# Substitutions at the interface of a minibinder with phenol hydroxylase

The target is a phenol hydroxylase from Actinomycetes, possibly a single domain of the protein. The site spans several strands and their neighbouring loops and helices, and presents aromatic, small nonpolar and charged side chains.

Target sequence: MSVRAIGEYKFPSRSRAELYGDDQLVHVWWRDNTFLAAAATFRVPTAMPFGEFVSTVVEPWAASDPDFEPGSERDWFVDDIPLRVRADASLSELGIGHKHTVSFQVG

The binder is a helical minibinder of 82 residues.

Starting sequence: SSESEIQRIFKDLVADAQSLYYDAKAKSKDGKVSEAEAKAIFDKVLQRRYDELKKLSKKDAALFKRLMDTYLKRLPIYFPLN

Backbone model:
């Protein structure tokens, strides 16, 4: 009978931080974009430089929108807190942690 | 707001799916996960969360479905399928 009620076991999160070692999951979101309305989620090293993260992770995803302009000025955020960008700083040095959302707004 | 909470639920679900995706990728012979396998991972994660998701209001469920449909419609963009 209602196997869903019986089969809904309490499981540890499949994405909890201890499963990732030196990697983490980071959500990426292009603010106010209706084409890429859903945030993306990527597994990246915590030590990845921010510039490399942008060029190799964020921009390839964002470029699927035909309105994407490489080199456009962007305001960056981590969980809605403005981020002072330093391209050579690692994600961890910038306070970007597991399941945080890095988002940007063009303009 | 309920929209912010639905976004959080969606992102947490996607994070679980990405974790299972990377497990599948690590276990594959060629380091690749097919689109069919990726969709199966989403089905599994959705099933695990069924009780949580069925409690959503009609408005919240519609928002969640819109996010999920967007994600699945453009799956190769949101998953690093090789």
């Amino acid at each position: 009978m209602s196997v869903r009620a019986i089969g809904e076991y309490k499981f540890p999160s499949r994405s909890r931080a201890e499963l990732y070692g030196d990697d983490q999951l980071v959500h990426v979101w292009w603010r106010d974009n209706t084409f890429l309305a859903a945030a993306a989620t990527f597994r990246v090293p915590t030590a990845m430089p921010f510039g490399e993260f942008v060029s190799t992770v964020v921009e390839p995803w964002a470029a699927s929108d035909p309105d994407f302009e490489p080199g456009s000025e962007r305001d960056w955020f981590v969980d809605d807190i403005p981020l002072r960008v330093r391209a050579d700083a690692s994600l961890s040095e910038l306070g970007i942690g597991h399941k945080h959302t890095v988002s940007f707004q063009v303009g | 707001s309920s929209e912010s909470e639905i976004q959080r639920i969606f992102k947490d679900l996607v994070a679980d799916a990405q974790s299972l995706y990377y497990d599948a990728k690590a276990k594959s012979k060629d380091g690749k996960v097919s689109e069919a396998e990726a969709k199966a991972i989403f089905d599994k994660v959705l099933q695990r969360r069924y009780d949580e998701l069925k409690k959503l209001s009609k408005k919240d469920a519609a928002l969640f479905k819109r996010l999920m449909d967007t994600y699945l419609k453009r799956l190769p963009i949101y998953f690093p399928l090789n």

All structures and outcomes are computational predictions, and none has been confirmed by experiment. Each design is made from the best design so far and compared with it. Substitutions always refer to the binder.

## Helix 3 and the middle of helix 1

The first design, Arg74Ile, ranks far lower than the start. Arg74, in binder helix 3, lies against target Phe35, an arrangement that can favor a positive charge beside an aromatic ring. The variant cannot be placed reliably on the target, so loss of that interaction is only a possible cause.

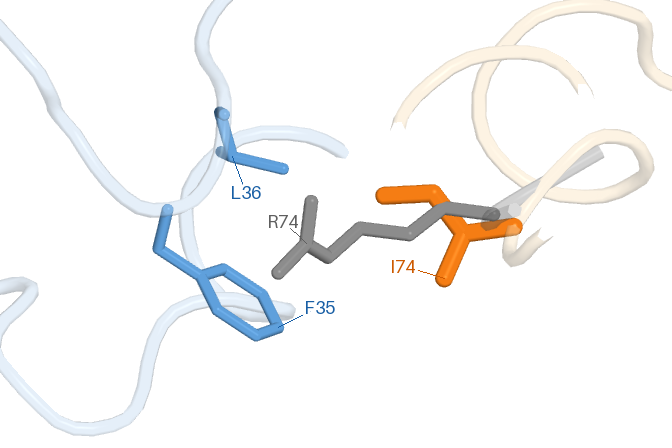
Arg74Ile beside target Phe35 and Leu36, with the old side chain in gray, the new one in orange and target residues in blue. Throughout, dashed lines are the polar contacts of just the one model drawn; the text goes by what most predictions agree on, which may be fewer bonds.

With Asp16Glu and Tyr78Arg, predicted binding is much weaker. Binder Asp16 hydrogen-bonds to target Ser15, while binder Tyr78 rests among target Leu36, Ala38, Ala39, Ala40 and Trp61. Arginine would plausibly suit that nonpolar patch poorly, but the variant has no dependable pose and the two effects cannot be separated.

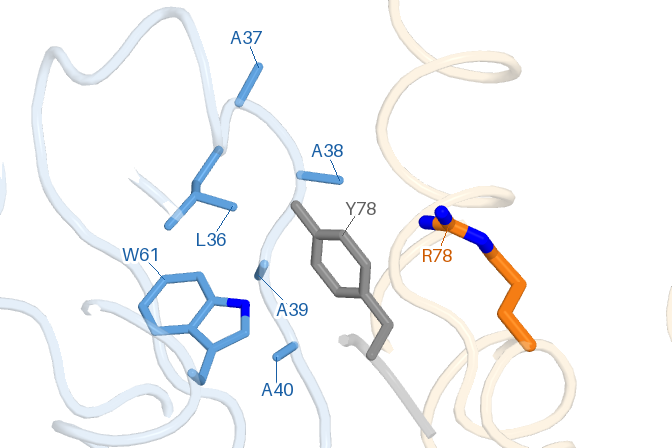
Tyr78Arg, laid onto the earlier design's pose, with target Leu36, Ala37 to Ala40 and Trp61.

Pairing Asp16Glu with Arg74Val is also predicted to weaken binding greatly. Glutamate lengthens the side chain that meets target Ser15, and valine may be too short to reach target Phe35. The placement is again too uncertain for new contacts to be read, and the start remains the best design so far.

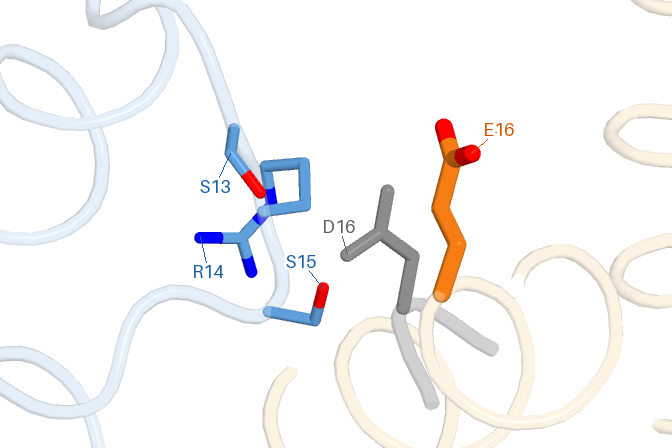
Asp16Glu next to target Ser13, Arg14 and Ser15.

Ile77Asn ranks higher and is carried forward. In helix 3, isoleucine leans on target Trp61 and Ser64, whereas asparagine hydrogen-bonds to Ser64 and, through its backbone, to Trp61. The binder also shifts, bringing its Ser1 to target Arg31 and its Glu3 to target Trp29 while giving up some other contacts. The benefit may come from this repositioning as much as from the amide.

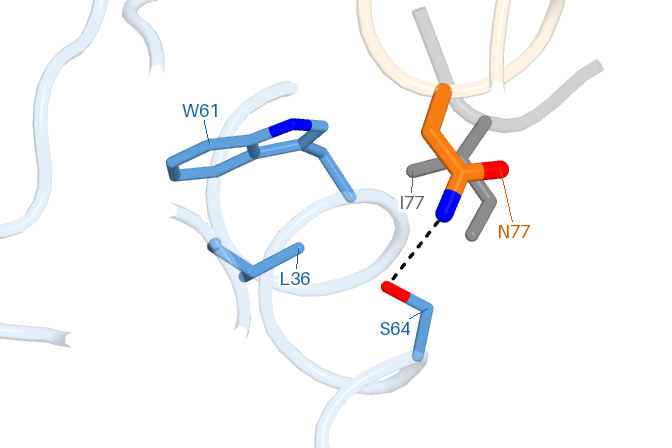
Ile77Asn with target Leu36, Trp61 and Ser64.

## Helix 1 along the target strands

Gln18Ile is predicted to boost binding substantially and is retained. Glutamine in helix 1 hydrogen-bonds to the backbone of target Thr41, and isoleucine instead makes a close nonpolar contact with that strand residue. Binder Phe10 and Tyr78 also gain contacts with target Ala38. A hydrophobic side chain probably fits here because it covers the strand without the cost of stripping water from an amide.

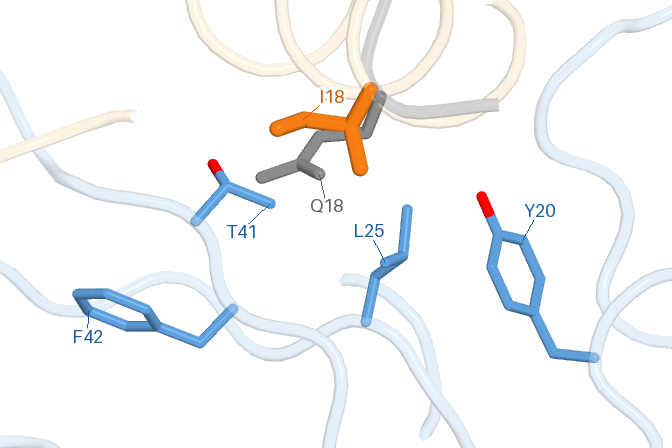
Gln18Ile among target Tyr20, Leu25, Thr41 and Phe42.

The predicted effect of Ser2Gln with Gln7Val is strongly negative. Binder Ser2 has only marginal contacts, and its replacement has no consistent one. Binder Gln7 hydrogen-bonds to the backbone of target Ala39, which the valine side chain cannot do, and valine merely grazes target Ala37. The binder's N-terminus also loses its contacts with target Trp29, Arg31 and Asp80.

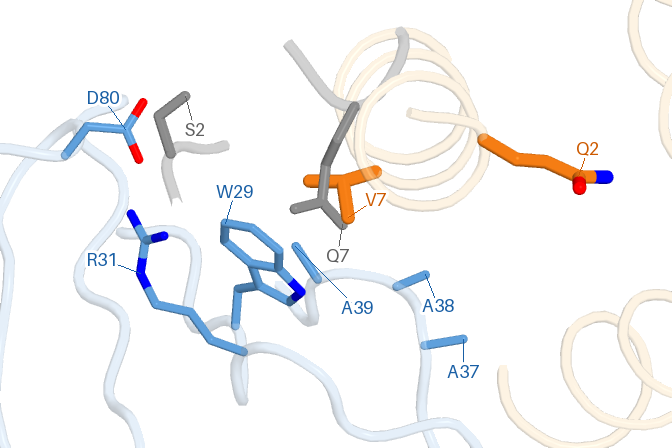
Gln7Val and Ser2Gln with target Trp29, Arg31, Ala37 to Ala39 and Asp80.

Ile9Phe ranks lower than the best design so far. Neither side chain at this helix 1 position touches the target consistently, so direct contacts do not explain the result. The hydrogen bond from binder Gln7 to target Ala39 disappears, which suggests an indirect effect of the larger ring.

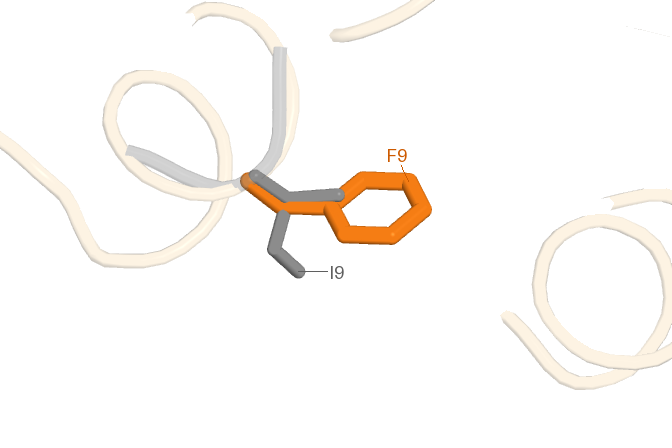
Ile9Phe, with no target residue near enough to be drawn.

On its own, Gln7Leu is predicted to diminish binding. Leucine gives up the hydrogen bond to target Ala39 and finds no stable partner. The binder shifts, gaining contacts at its Asp16 and Asn77 but losing them at its N-terminus. Together with the valine design, this suggests that position 7 needs a polar group able to reach the target backbone.

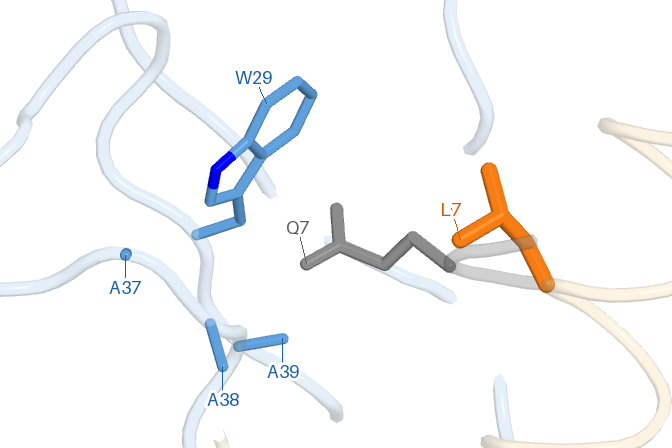
Gln7Leu near target Trp29, Ala37, Ala38 and Ala39.

Predicted binding is stronger with Lys11Gly and Arg48Glu, and both are kept. Binder Lys11 touches target His27 and Ala39 and hydrogen-bonds to target Thr101, while glycine bonds to His27 through its backbone. In helix 2, glutamate removes a positive charge near target Arg14 and only brushes target Phe11. The pose changes, and binder Ser4 engages target Trp29 and Asp80. Closer approach and relief of charge repulsion are both plausible, but neither substitution is isolated.

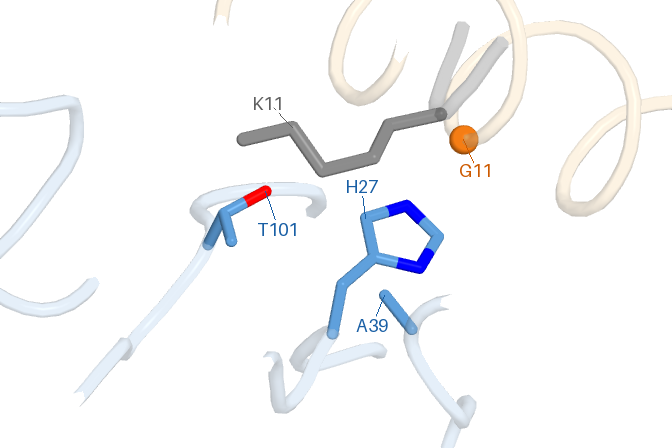
Lys11Gly facing target His27, Ala39 and Thr101.

Ala15Gln combined with Leu20Glu is predicted to weaken binding. Binder Ala15 sits against target Lys99, and glutamine adds packing and hydrogen bonds to target Ser15 and His27. However, glutamate loses the contact that leucine makes with target Arg14, despite its complementary charge, and the salt bridge between binder Asp12 and target Lys99 breaks. The added bonds apparently do not offset these losses.

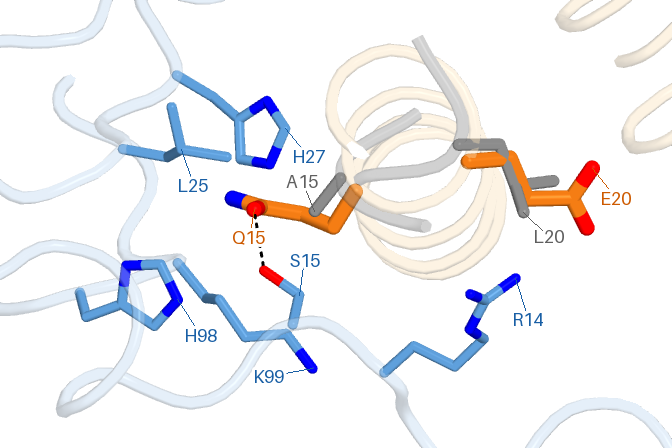
Ala15Gln and Leu20Glu with target Arg14, Ser15, Leu25, His27 and Lys99.

The design carrying Arg8Leu and Glu48Lys ranks about the same and is not adopted. Leucine settles against target Asp79 and Thr101, which arginine scarcely reaches, while lysine loses the faint contact with target Phe11. Restoring a positive charge at position 48 has no net cost here, so either that charge matters little or the leucine compensates.

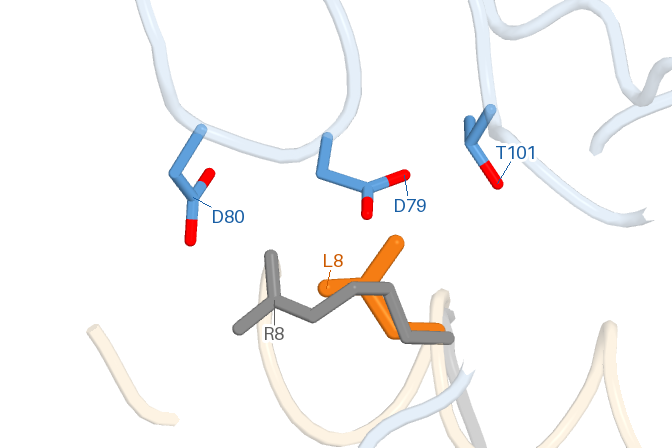
Arg8Leu beside target Asp79, Asp80 and Thr101.

Ser1Ala leaves predicted binding essentially unchanged, and serine stays. The binder's first residue trades a hydrogen bond to target Ser2 for a glancing contact. A bond at a flexible chain end probably contributes little.

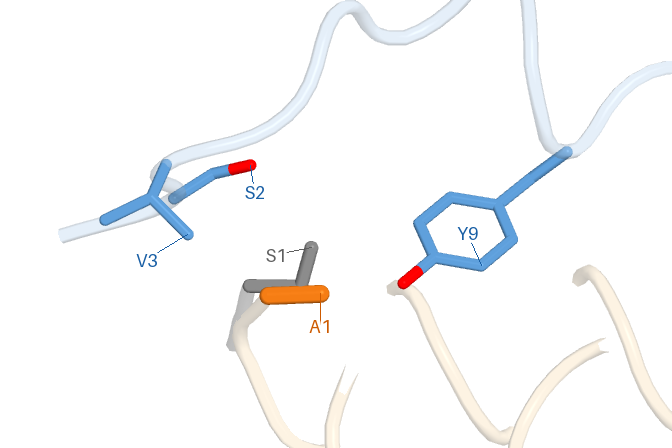
Ser1Ala near target Ser2, Val3 and Tyr9.

Ile18Thr has a large negative predicted effect. Isoleucine fits against target Leu25 and Thr41, whereas the smaller, more polar threonine only skims them and target Tyr20. Binder Tyr78 also loses its backbone hydrogen bond with target Thr41, and binder Pro80 leaves target Phe42. As in the comparison with glutamine, hydrophobic bulk appears to be what position 18 needs.

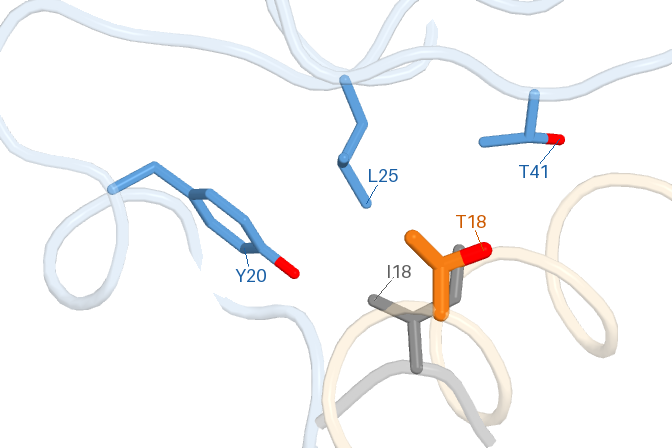
Ile18Thr with target Tyr20, Leu25 and Thr41.

## Helices 2 and 3 and the flanking contacts of helix 1

Arg49Ala with Asn77Leu makes no appreciable difference to the ranking, and neither is retained. Binder position 49 stays at the fringe of target Ile6. Leucine exchanges the hydrogen bond to target Ser64 for packing against that residue and target Trp61, which suggests that position 77 tolerates either kind of contact.

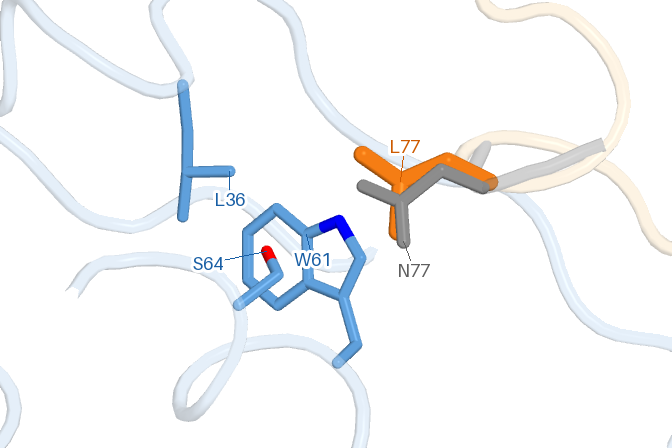
Asn77Leu next to target Leu36, Trp61 and Ser64.

With Tyr78Trp, predicted binding is far weaker. Tyrosine contacts target Ala38 and Ala40, hydrogen-bonds to the backbone of target Leu36, and pairs its own backbone with that of target Thr41. Tryptophan touches target Leu36, Ala38, Ala40 and Trp61 but makes neither bond, and binder Pro80 loses target Phe42. The site seems to favor the size and hydroxyl of tyrosine over a larger aromatic surface.

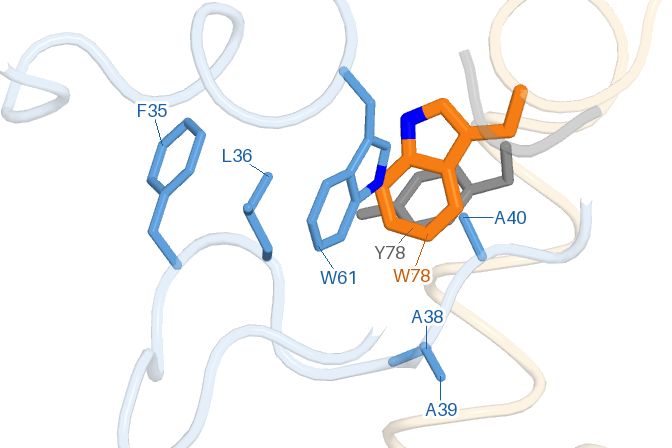
Tyr78Trp among target Phe35, Leu36, Ala38 to Ala40 and Trp61.

Together, Glu3Tyr and Asp60Gln rank lower. Tyrosine lies on target Trp29 as glutamate does, but binder Ser4 and Gln7 lose their contacts with that ring, possibly through crowding. Gln7 also loses its hydrogen bond to target Ala37. In helix 3, glutamine gives up the bond that Asp60 makes to target Ser2, so either substitution could be responsible.

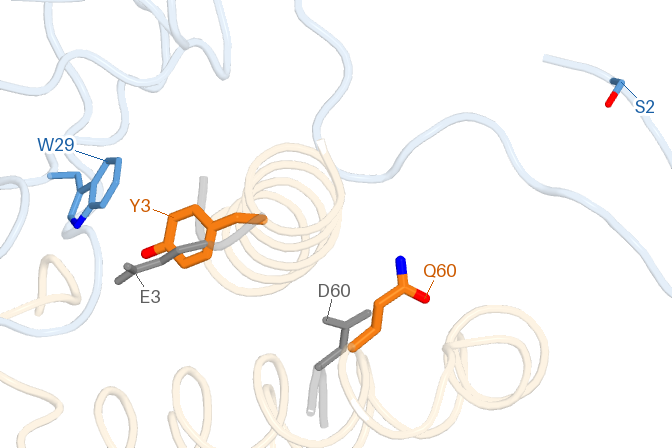
Glu3Tyr and Asp60Gln with target Trp29 and Ser2.

Arg49Gly with Asn77Ile is predicted to strengthen binding, and both are carried forward. Binder position 49 still hardly meets target Ile6, and the restored isoleucine rests on target Ser64 in place of a hydrogen bond. Farther away, binder Asp12 swaps its salt bridge with target Lys99 for hydrogen bonds to target His27. The local contacts do not explain the gain. Because asparagine outranks isoleucine in the starting background, either the preference depends on context or glycine supplies the benefit.

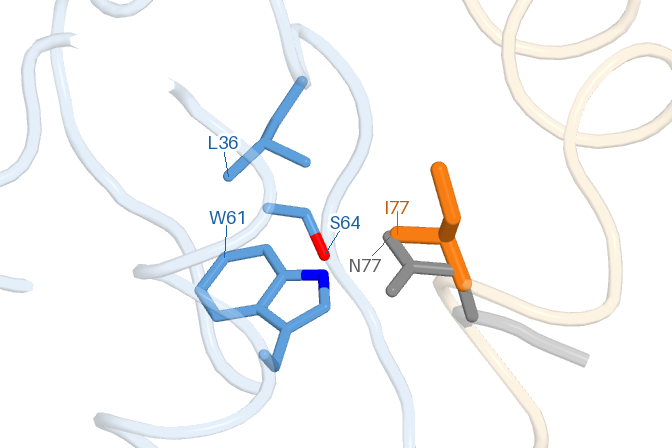
Asn77Ile beside target Leu36, Trp61 and Ser64.

The predicted effect of Glu48Gln is neutral, so glutamate remains. Glutamate now lightly touches target Lys10, whereas glutamine lies against target Phe11. Elsewhere, binder Leu53 gains target Val3 and binder Tyr71 loses target Ala38. A negative charge therefore seems unnecessary at this helix 2 position.

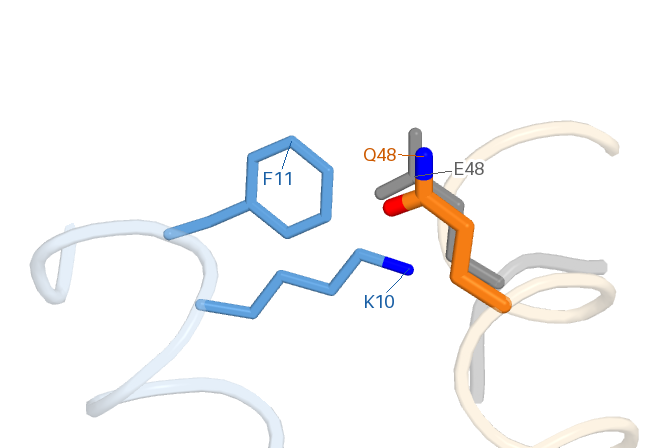
Glu48Gln near target Lys10 and Phe11.

Asp12Asn ranks about level with the best design so far and is not kept. Both side chains hydrogen-bond from helix 1 to target His27, and asparagine also touches target Lys99. In this background, hydrogen bonding appears to suffice without the charge.

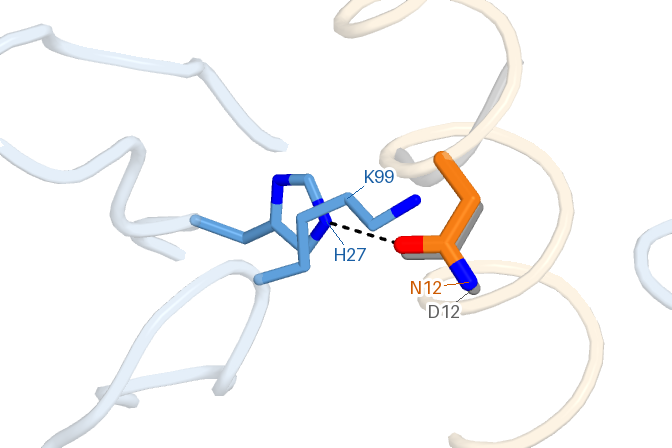
Asp12Asn with target His27 and Lys99.

## The whole interface

The best design overall is the one produced by Arg49Gly with Asn77Ile. It ranks far higher than the start, and its interface is predicted with confidence. Position 77 has returned to isoleucine, so the net substitutions are Lys11Gly, Gln18Ile, Arg48Glu and Arg49Gly.

Final sequence: SSESEIQRIFGDLVADAISLYYDAKAKSKDGKVSEAEAKAIFDKVLQEGYDELKKLSKKDAALFKRLMDTYLKRLPIYFPLN

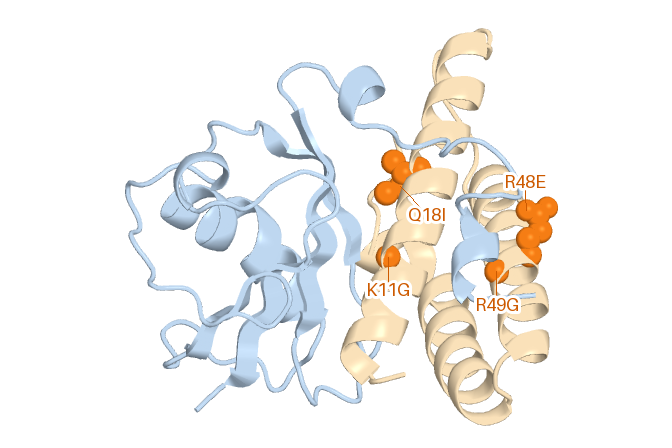
The final complex, with the target in pale blue, the binder in pale orange and side chains that differ from the start as orange spheres.

The predictions favor an interface carried by binder helices 1 and 3. The clearest preferences are hydrophobic Ile18 against target Thr41, Tyr78 packed on the target segment from Leu36 to Ala40 and hydrogen-bonded to its backbone, and Arg74 against target Phe35. The amide of binder Gln7, which reaches the backbone of target Ala37 and Ala39, is also favored.

Support for binder Gly11, Ala15, Asp16, Leu20 and Gly49 comes only from paired substitutions. It tentatively points to small residues facing target His27 and Lys99, a short acid at target Ser15 and a nonpolar side chain along target Arg14. Binder positions 1, 12 and 48 tolerate the conservative changes examined, and position 77 shows no fixed preference.

The predictions argue against polar replacements at binder position 18, aliphatic ones at 7 and 74, phenylalanine at 9 and tryptophan at 78. They also disfavor adding bulk where it costs existing hydrogen bonds to the target backbone.